Reading the chemistry of a nanobody interface on an archaeal repeat protein

How should a small antibody domain grip a surface that mixes acidic side chains with tryptophan, isoleucine, small polar residues and several glycines? The acids invite positive charge and hydrogen bonds, the greasy patches want nonpolar contact, and the glycines leave little side chain to hold. The target is the Disaggregatase related repeat protein from Archaea, and the binder is a nanobody, numbered sequentially along its chain. The structures are computed models, and every outcome reported here, whether a gain, a loss or no change, is a computational estimate rather than a measurement.

Target sequence: MNRIFWIVAMTALLGTTAEAFDLTGDWEAEGADFYIRQVNDTIWWYGENSAEEPTWTSVACGTVEGDTVSVNWADVPKGNATIMGTAVLKVISEDELQLVDQTGGFGGEDWEGLKLLRINRGF

Starting nanobody: QVQLVESGGGLVQAGGSLRLSCAASERTSSILTMGWFRQAPGKEREFVAAIGLSSGRTDYADSVKGRFTISRDNNKNTISLQMNSLKPEDTAVYYCAAGERFGTSRNDGYYEHWGQGTQVTVSS

Most of the starting contacts come from the nanobody's third binding loop, CDR3. Its Glu100 meets target Asn49 and Thr55, Arg101 pairs with target Asp75 and lies on Trp56 and Ile83, and Tyr110 also sits against Ile83. From CDR2, Arg57 forms a salt bridge with target Asp110. Each variant alters the working design, meaning the best one so far; at the outset that is the starting nanobody.

What happens when CDR3 takes two changes, glutamate 100 to arginine and glycine 109 to proline?

Result: The modelled interaction gets much weaker, and the working design stays as it is. Glu100 had hydrogen-bonded to target Asn49 and Thr55, and its backbone to Trp56, while the backbone of Gly109 was bonded to that of target Thr82. The variant's pose is too uncertain to show what replaces these contacts. Proline is poorer than glycine at backbone hydrogen bonding, which may contribute, but the two changes cannot be separated.

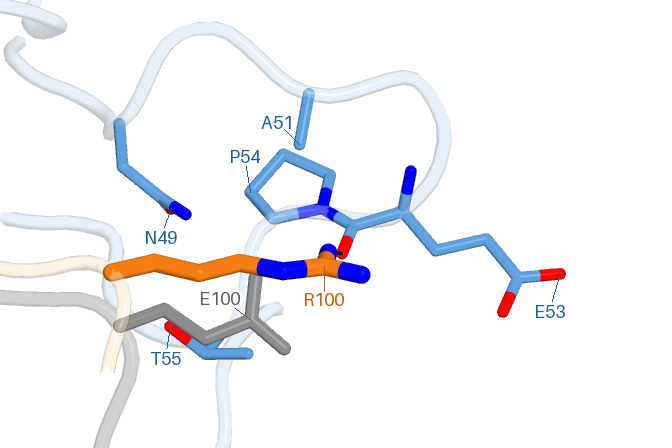
Close-up of glutamate 100 to arginine, with the old side chain gray, the new one orange and the target's Asn49, Ala51, Glu53, Pro54 and Thr55 blue. The close-ups each come from a single predicted structure, whose polar contacts are dashed; the text follows the consensus of the predictions, so the two can differ.

What if arginine 57 to glutamine, in CDR2, is paired with tyrosine 110 to phenylalanine, in CDR3?

Result: Predicted affinity rises, and this variant becomes the working design. Gln57 gives up the salt bridge with target Asp110 but still rests against it. Phe110 keeps its contact with target Ile83 and loses the one with Gly108, while the unchanged Phe102 gains contact with Gly107. Phenylalanine is less polar than tyrosine, which probably suits Ile83, though the gain belongs to the pair.

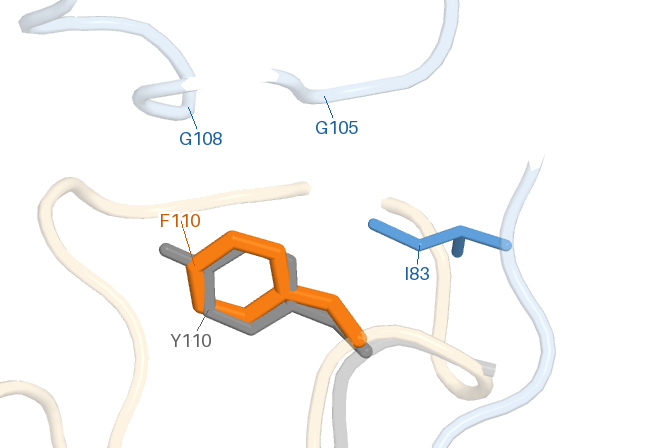
Close-up of tyrosine 110 to phenylalanine, with the target's Ile83, Gly105 and Gly108.

Does the design tolerate leucine 32 to methionine, in CDR1, together with glycine 103 to lysine, in CDR3?

Result: By the model, this variant is far less likely to bind, so it is set aside. Leu32 had only grazed target Glu30 and Gly31, and Gly103 had lightly touched Gly107, Gly108 and Asp110. No reliable pose shows where the new side chains go. Lysine's charge should suit Asp110, so bulk at a glycine position is the likelier problem, but this remains a guess.

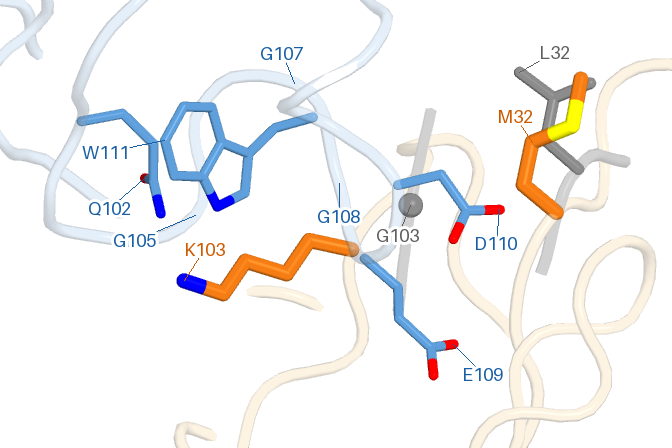
Close-up of glycine 103 to lysine and leucine 32 to methionine, with the target's Gln102, Gly105, Gly107, Gly108, Glu109, Asp110 and Trp111.

What follows from leucine 32 to aspartate in CDR1, along with phenylalanine 110 back to tyrosine in CDR3?

Result: Predicted affinity falls, plainly but not drastically, and the working design is kept. Tyr110 still lies on target Ile83. Asp32 has no lasting contact, and its negative charge near target Glu30 may be unwelcome. Elsewhere, Gln57 leaves Asp110, the backbone of Glu100 loses its bond to Trp56, and Phe102 leaves Gly107. Which change causes this is not resolved.

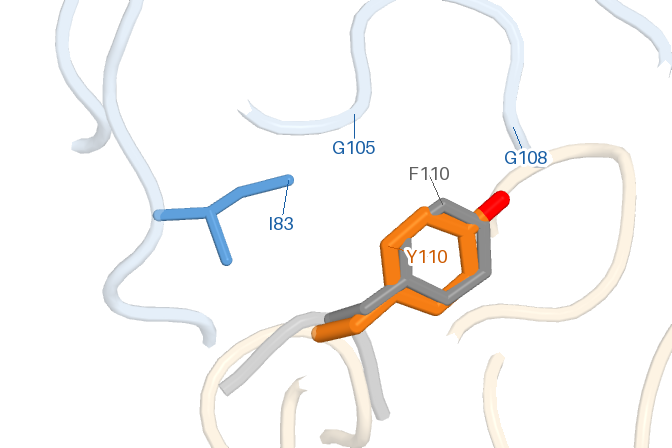
Close-up of phenylalanine 110 to tyrosine, with the target's Ile83, Gly105 and Gly108.

Can CDR3 accept phenylalanine 102 to aspartate beside glycine 103 to serine?

Result: The variant is predicted to destabilize the complex severely and is not carried forward. Phe102 had covered target Glu30, Gly107, Asp110 and Leu114, while Gly103 made only light contact with Gly107, Gly108 and Asp110. The new pose cannot be trusted. Placing an acid close to Glu30 and Asp110 probably brings repulsion, although serine 103 may share the blame.

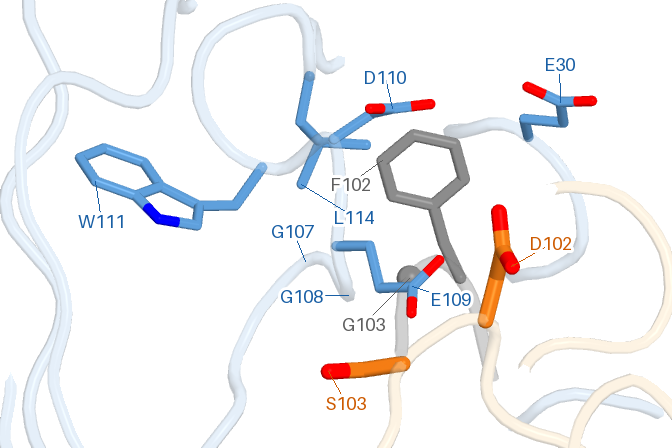
Close-up of phenylalanine 102 to aspartate and glycine 103 to serine, with the target's Glu30, Gly107, Gly108, Glu109, Asp110, Trp111 and Leu114.

How does a fourfold variant fare, with serine 29 to aspartate in CDR1, glutamine 57 back to arginine in CDR2, and glycine 99 to serine and aspartate 108 to glutamate in CDR3?

Result: The complex is predicted to be more stable, and this becomes the working design. Arg57 keeps its contact with target Asp110 and restores the salt bridge, a natural match of opposite charges. Positions 29, 99 and 108 have no steady target contact before or after, so their share is unknown. The gain comes even though Glu112 gives up its contacts with target Trp56 and Ala81.

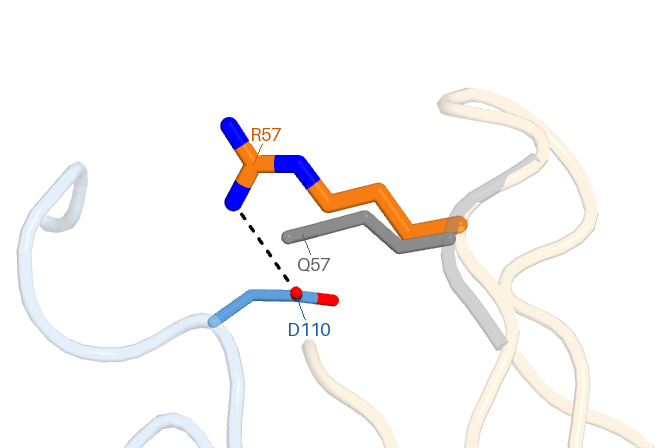
Close-up of glutamine 57 to arginine, with the target's Asp110.

What is the effect of serine 55 to arginine in CDR2 with arginine 101 to methionine in CDR3?

Result: Predicted affinity is much lower, and the working design stands. Ser55 had only brushed target Asp110, but Arg101 had formed a salt bridge with Asp75 and covered Trp56 and Ile83. The variant has no dependable pose. Methionine can offer nonpolar contact but no charge for Asp75, a plausible reason for the loss, though arginine 55 is also untested alone.

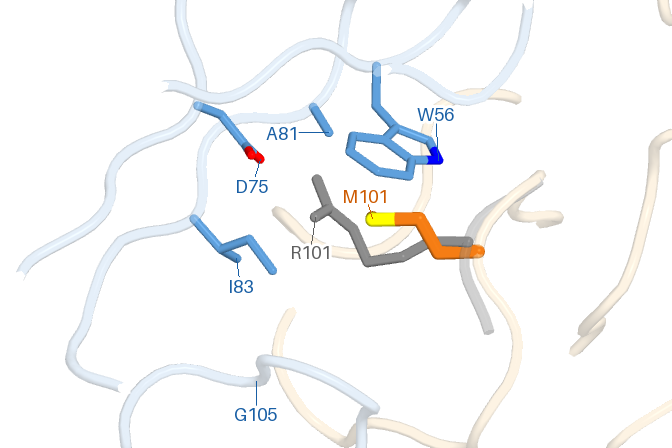
Close-up of arginine 101 to methionine, the variant laid onto the earlier design's pose, with the target's Trp56, Asp75, Ala81, Ile83 and Gly105.

What do aspartate 59 to asparagine, in CDR2, and phenylalanine 102 to valine, in CDR3, do together?

Result: The modelled interaction gets stronger, and this variant becomes the working design. Asp59 had sat near target Glu109, acid facing acid; Asn59 hydrogen-bonds to it instead. Arg106 of the nanobody also gains a salt bridge with Glu109. Val102 keeps contact with target Glu30 but gives up Gly107, Asp110 and Leu114. Relief of like charge at position 59 is a reasonable explanation, but valine's own effect is not isolated.

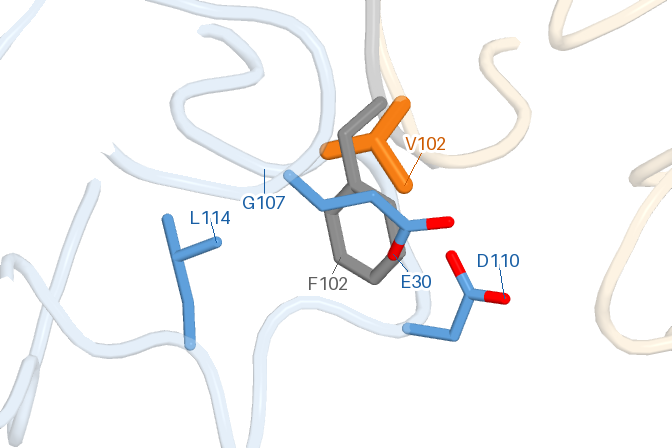
Close-up of phenylalanine 102 to valine, with the target's Glu30, Gly107, Asp110 and Leu114.

Would CDR3 work with glutamate 100 to leucine and phenylalanine 110 to asparagine?

Result: By the model, binding becomes far less likely, and the working design is retained. Glu100 had been hydrogen-bonded to target Asn49 and in contact with Thr55, with its backbone bonded to Trp56, while Phe110 lay on Ile83. No replacement contacts can be read with confidence. The swap puts a greasy side chain by polar residues and a polar one by isoleucine, a likely mismatch at both places.

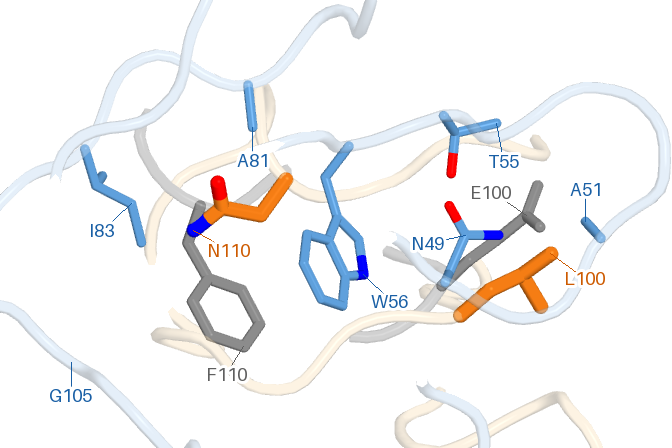
Close-up of glutamate 100 to leucine and phenylalanine 110 to asparagine, with the target's Asn49, Ala51, Thr55, Trp56, Ala81, Ile83 and Gly105.

What if leucine 32 to phenylalanine enlarges the side chain in CDR1 while phenylalanine 110 to threonine trims one in CDR3?

Result: Predicted affinity drops sharply, and the variant is dropped. Phe32 does settle on target Glu30 and Gly31, where leucine had only grazed them. Thr110, however, merely skims Ala81 and Ile83, and contacts from Glu100 to Asn49 and from His113 to Thr55 disappear. Threonine is smaller and more polar than phenylalanine, so weaker cover of Ile83 probably matters.

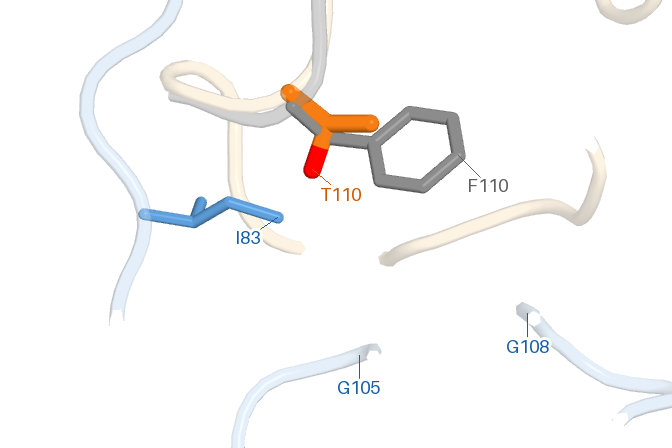
Close-up of phenylalanine 110 to threonine, with the target's Ile83, Gly105 and Gly108.

How does the interface respond to arginine 101 to valine and glycine 109 to tyrosine, both in CDR3?

Result: The complex is predicted to be strongly destabilized, and the working design does not move. Arg101 had supplied the salt bridge with target Asp75 and the cover over Trp56 and Ile83; the backbone of Gly109 had been bonded to that of Thr82. The new arrangement is unresolved. Valine has no charge to offer Asp75, which likely costs something, and the bulky tyrosine may add to it.

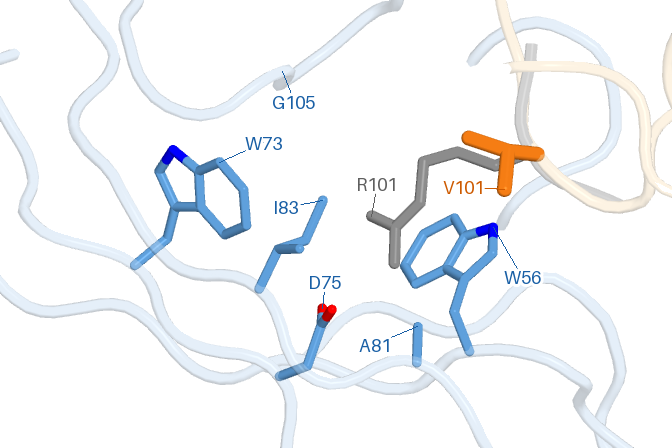
Close-up of arginine 101 to valine, with the target's Trp56, Trp73, Asp75, Ala81, Ile83 and Gly105.

What do four changes do at once: arginine 27 to leucine in CDR1, asparagine 59 to arginine in CDR2, and glutamate 100 to aspartate and glutamate 112 to alanine in CDR3?

Result: The modelled interaction becomes much weaker, and the variant is rejected. Arg59 gains a salt bridge with target Glu109, yet that does not rescue the set. Leu27 loses the side-chain hydrogen bond to the backbone of target Glu53. Asp100 bonds to Thr55 rather than Asn49, and its backbone still reaches Trp56. Ala112 loses the hydrogen bond to Thr55 and only skims Thr55, Asn80 and Ala81. Alanine and leucine cannot make side-chain hydrogen bonds, a likely part of the cost, but no single change can be blamed.

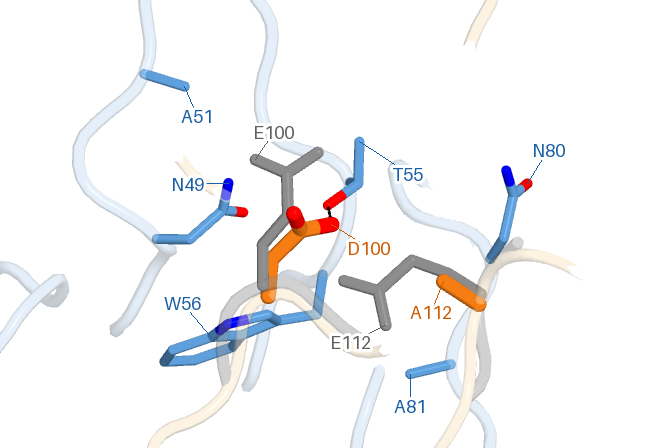
Close-up of glutamate 100 to aspartate and glutamate 112 to alanine, with the target's Asn49, Ala51, Thr55, Trp56, Asn80 and Ala81.

Could threonine serve at two CDR3 positions, through glutamate 100 to threonine and glycine 103 to threonine?

Result: Predicted affinity is far lower, so the working design remains. Glu100's hydrogen bond to target Asn49 and its backbone bond to Trp56 can no longer be confirmed, nor can Gly103's faint contacts with Gly107, Gly108 and Asp110. Threonine is polar but shorter than glutamate and uncharged, so it may not replace it at position 100; the added bulk at 103 is a second suspect.

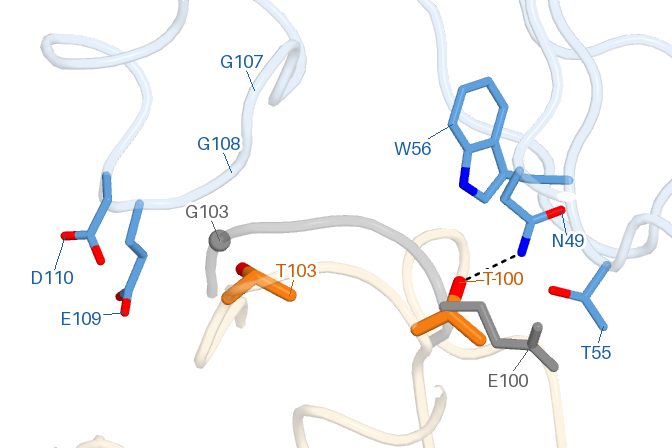
Close-up of glutamate 100 to threonine and glycine 103 to threonine, with the target's Asn49, Thr55, Trp56, Gly107, Gly108, Glu109 and Asp110.

What comes of arginine 101 to valine when it is joined by threonine 104 to asparagine, also in CDR3?

Result: The variant is much less likely to bind, by the model, and is left behind. Arg101's salt bridge with target Asp75 is again at stake, and an uncharged valine cannot supply it. Thr104 had used its backbone to bond with Glu109 and Asp110. Since a side-chain change need not remove backbone bonds, the contacts do not explain what asparagine does here.

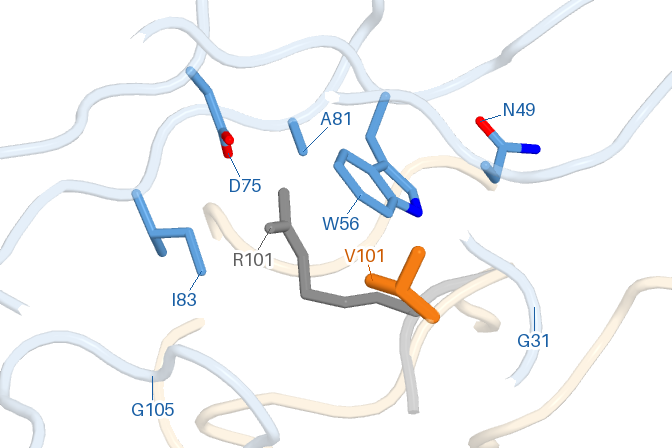
Close-up of arginine 101 to valine, the variant laid onto the earlier design's pose, with the target's Gly31, Asn49, Trp56, Asp75, Ala81, Ile83 and Gly105.

Is histidine a workable stand-in, with glutamate 100 to histidine and glycine 109 to leucine in CDR3?

Result: Predicted affinity falls, a plain loss rather than a collapse, and the working design is unchanged. His100 still touches target Asn49 and Thr55 and keeps the backbone bond to Trp56, but not the hydrogen bond to Asn49. Leu109 loses the backbone bond to Thr82. Ser54 gains a hydrogen bond to Glu30 and Thr104 a contact with Asp110, while Phe110 shifts from Ile83 to Gly105, Asn107 leaves Ile83 and Glu112 no longer rests on Thr55. Leucine's bulk at a glycine position may disturb the loop, though histidine could contribute.

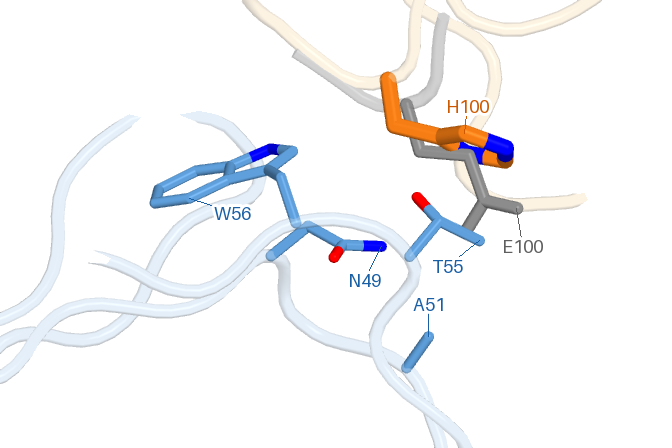
Close-up of glutamate 100 to histidine, with the target's Asn49, Ala51, Thr55 and Trp56.

And what of arginine 27 to proline in CDR1 with glutamate 100 to methionine, arginine 101 to alanine and glycine 109 to asparagine in CDR3?

Result: The complex is predicted to be far less stable, and the working design holds. The changes touch Arg27's bond to the backbone of target Glu53, Glu100's bond to Asn49, Arg101's salt bridge with Asp75 and Gly109's backbone bond to Thr82. No trustworthy pose shows what survives. Two arginines facing an acidic surface are lost, a probable handicap, but the four effects are inseparable.

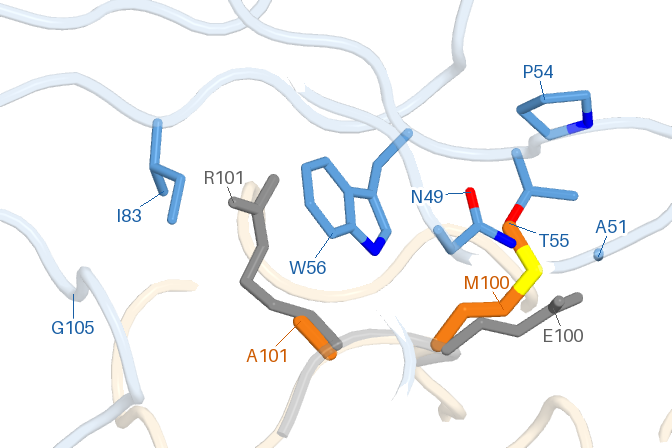
Close-up of arginine 101 to alanine and glutamate 100 to methionine, the variant laid onto the earlier design's pose, with the target's Asn49, Ala51, Pro54, Thr55, Trp56, Ile83 and Gly105.

The strongest design overall, by prediction, is the one carrying asparagine 59 and valine 102, and its predicted affinity is far higher than the starting nanobody's. It also has aspartate 29, serine 99, glutamate 108 and phenylalanine 110, with the original arginine at 57.

Final nanobody: QVQLVESGGGLVQAGGSLRLSCAASERTDSILTMGWFRQAPGKEREFVAAIGLSSGRTNYADSVKGRFTISRDNNKNTISLQMNSLKPEDTAVYYCAASERVGTSRNEGFYEHWGQGTQVTVSS

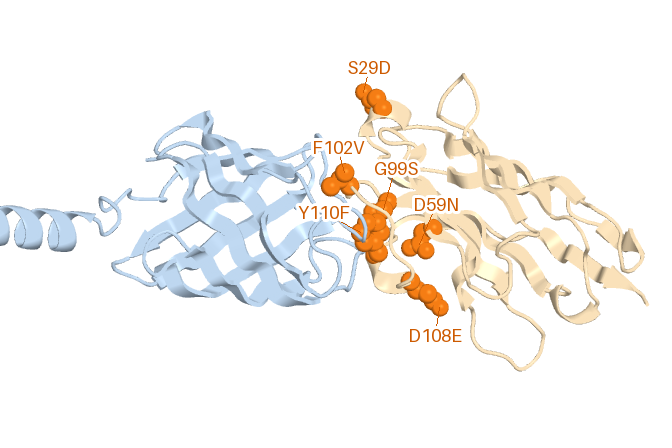
The whole final complex, target pale blue and binder pale orange, with the side chains that differ from the start as orange spheres.

What does this target want from a binder? The predictions favor a CDR3 that keeps glutamate at 100, near target Asn49 and Thr55, and arginine at 101, where it can pair with Asp75 while covering Trp56 and Ile83. Every replacement tried at either position came out behind, including the close relative aspartate at 100 and the nonpolar methionine, valine and alanine at 101. Each came with another change, so the case is consistent rather than proven.

Glycine is favored at 103 and 109. Small, large, polar and charged substitutes all accompanied losses, and bulk is the simplest shared suspect. At 110, a nonpolar aromatic facing Ile83 looks best: phenylalanine arrived with a gain, while tyrosine, asparagine and threonine arrived with losses. At 102, valine came with a gain and aspartate with a large loss, which argues against an acid near Glu30.

Around target Glu109 and Asp110, the predictions favor neutral or positive partners. Asparagine at 59 replaces a pairing of like charges with a hydrogen bond, and Arg106 pairs with Glu109 in the same design. Arginine at 57 suits Asp110, but glutamine there also came with a gain, so that position seems forgiving. More positive charge is not automatically better, since arginine at 55 or 59 appeared only in variants that lost badly.

Arginine 27 and glutamate 112 are worth keeping for their hydrogen bonds, though they were changed only within larger sets. Leucine 32 is best left alone on this evidence, as all three substitutes came with losses. The roles of positions 29, 99 and 108 remain open, because they changed together and show no steady contact with the target.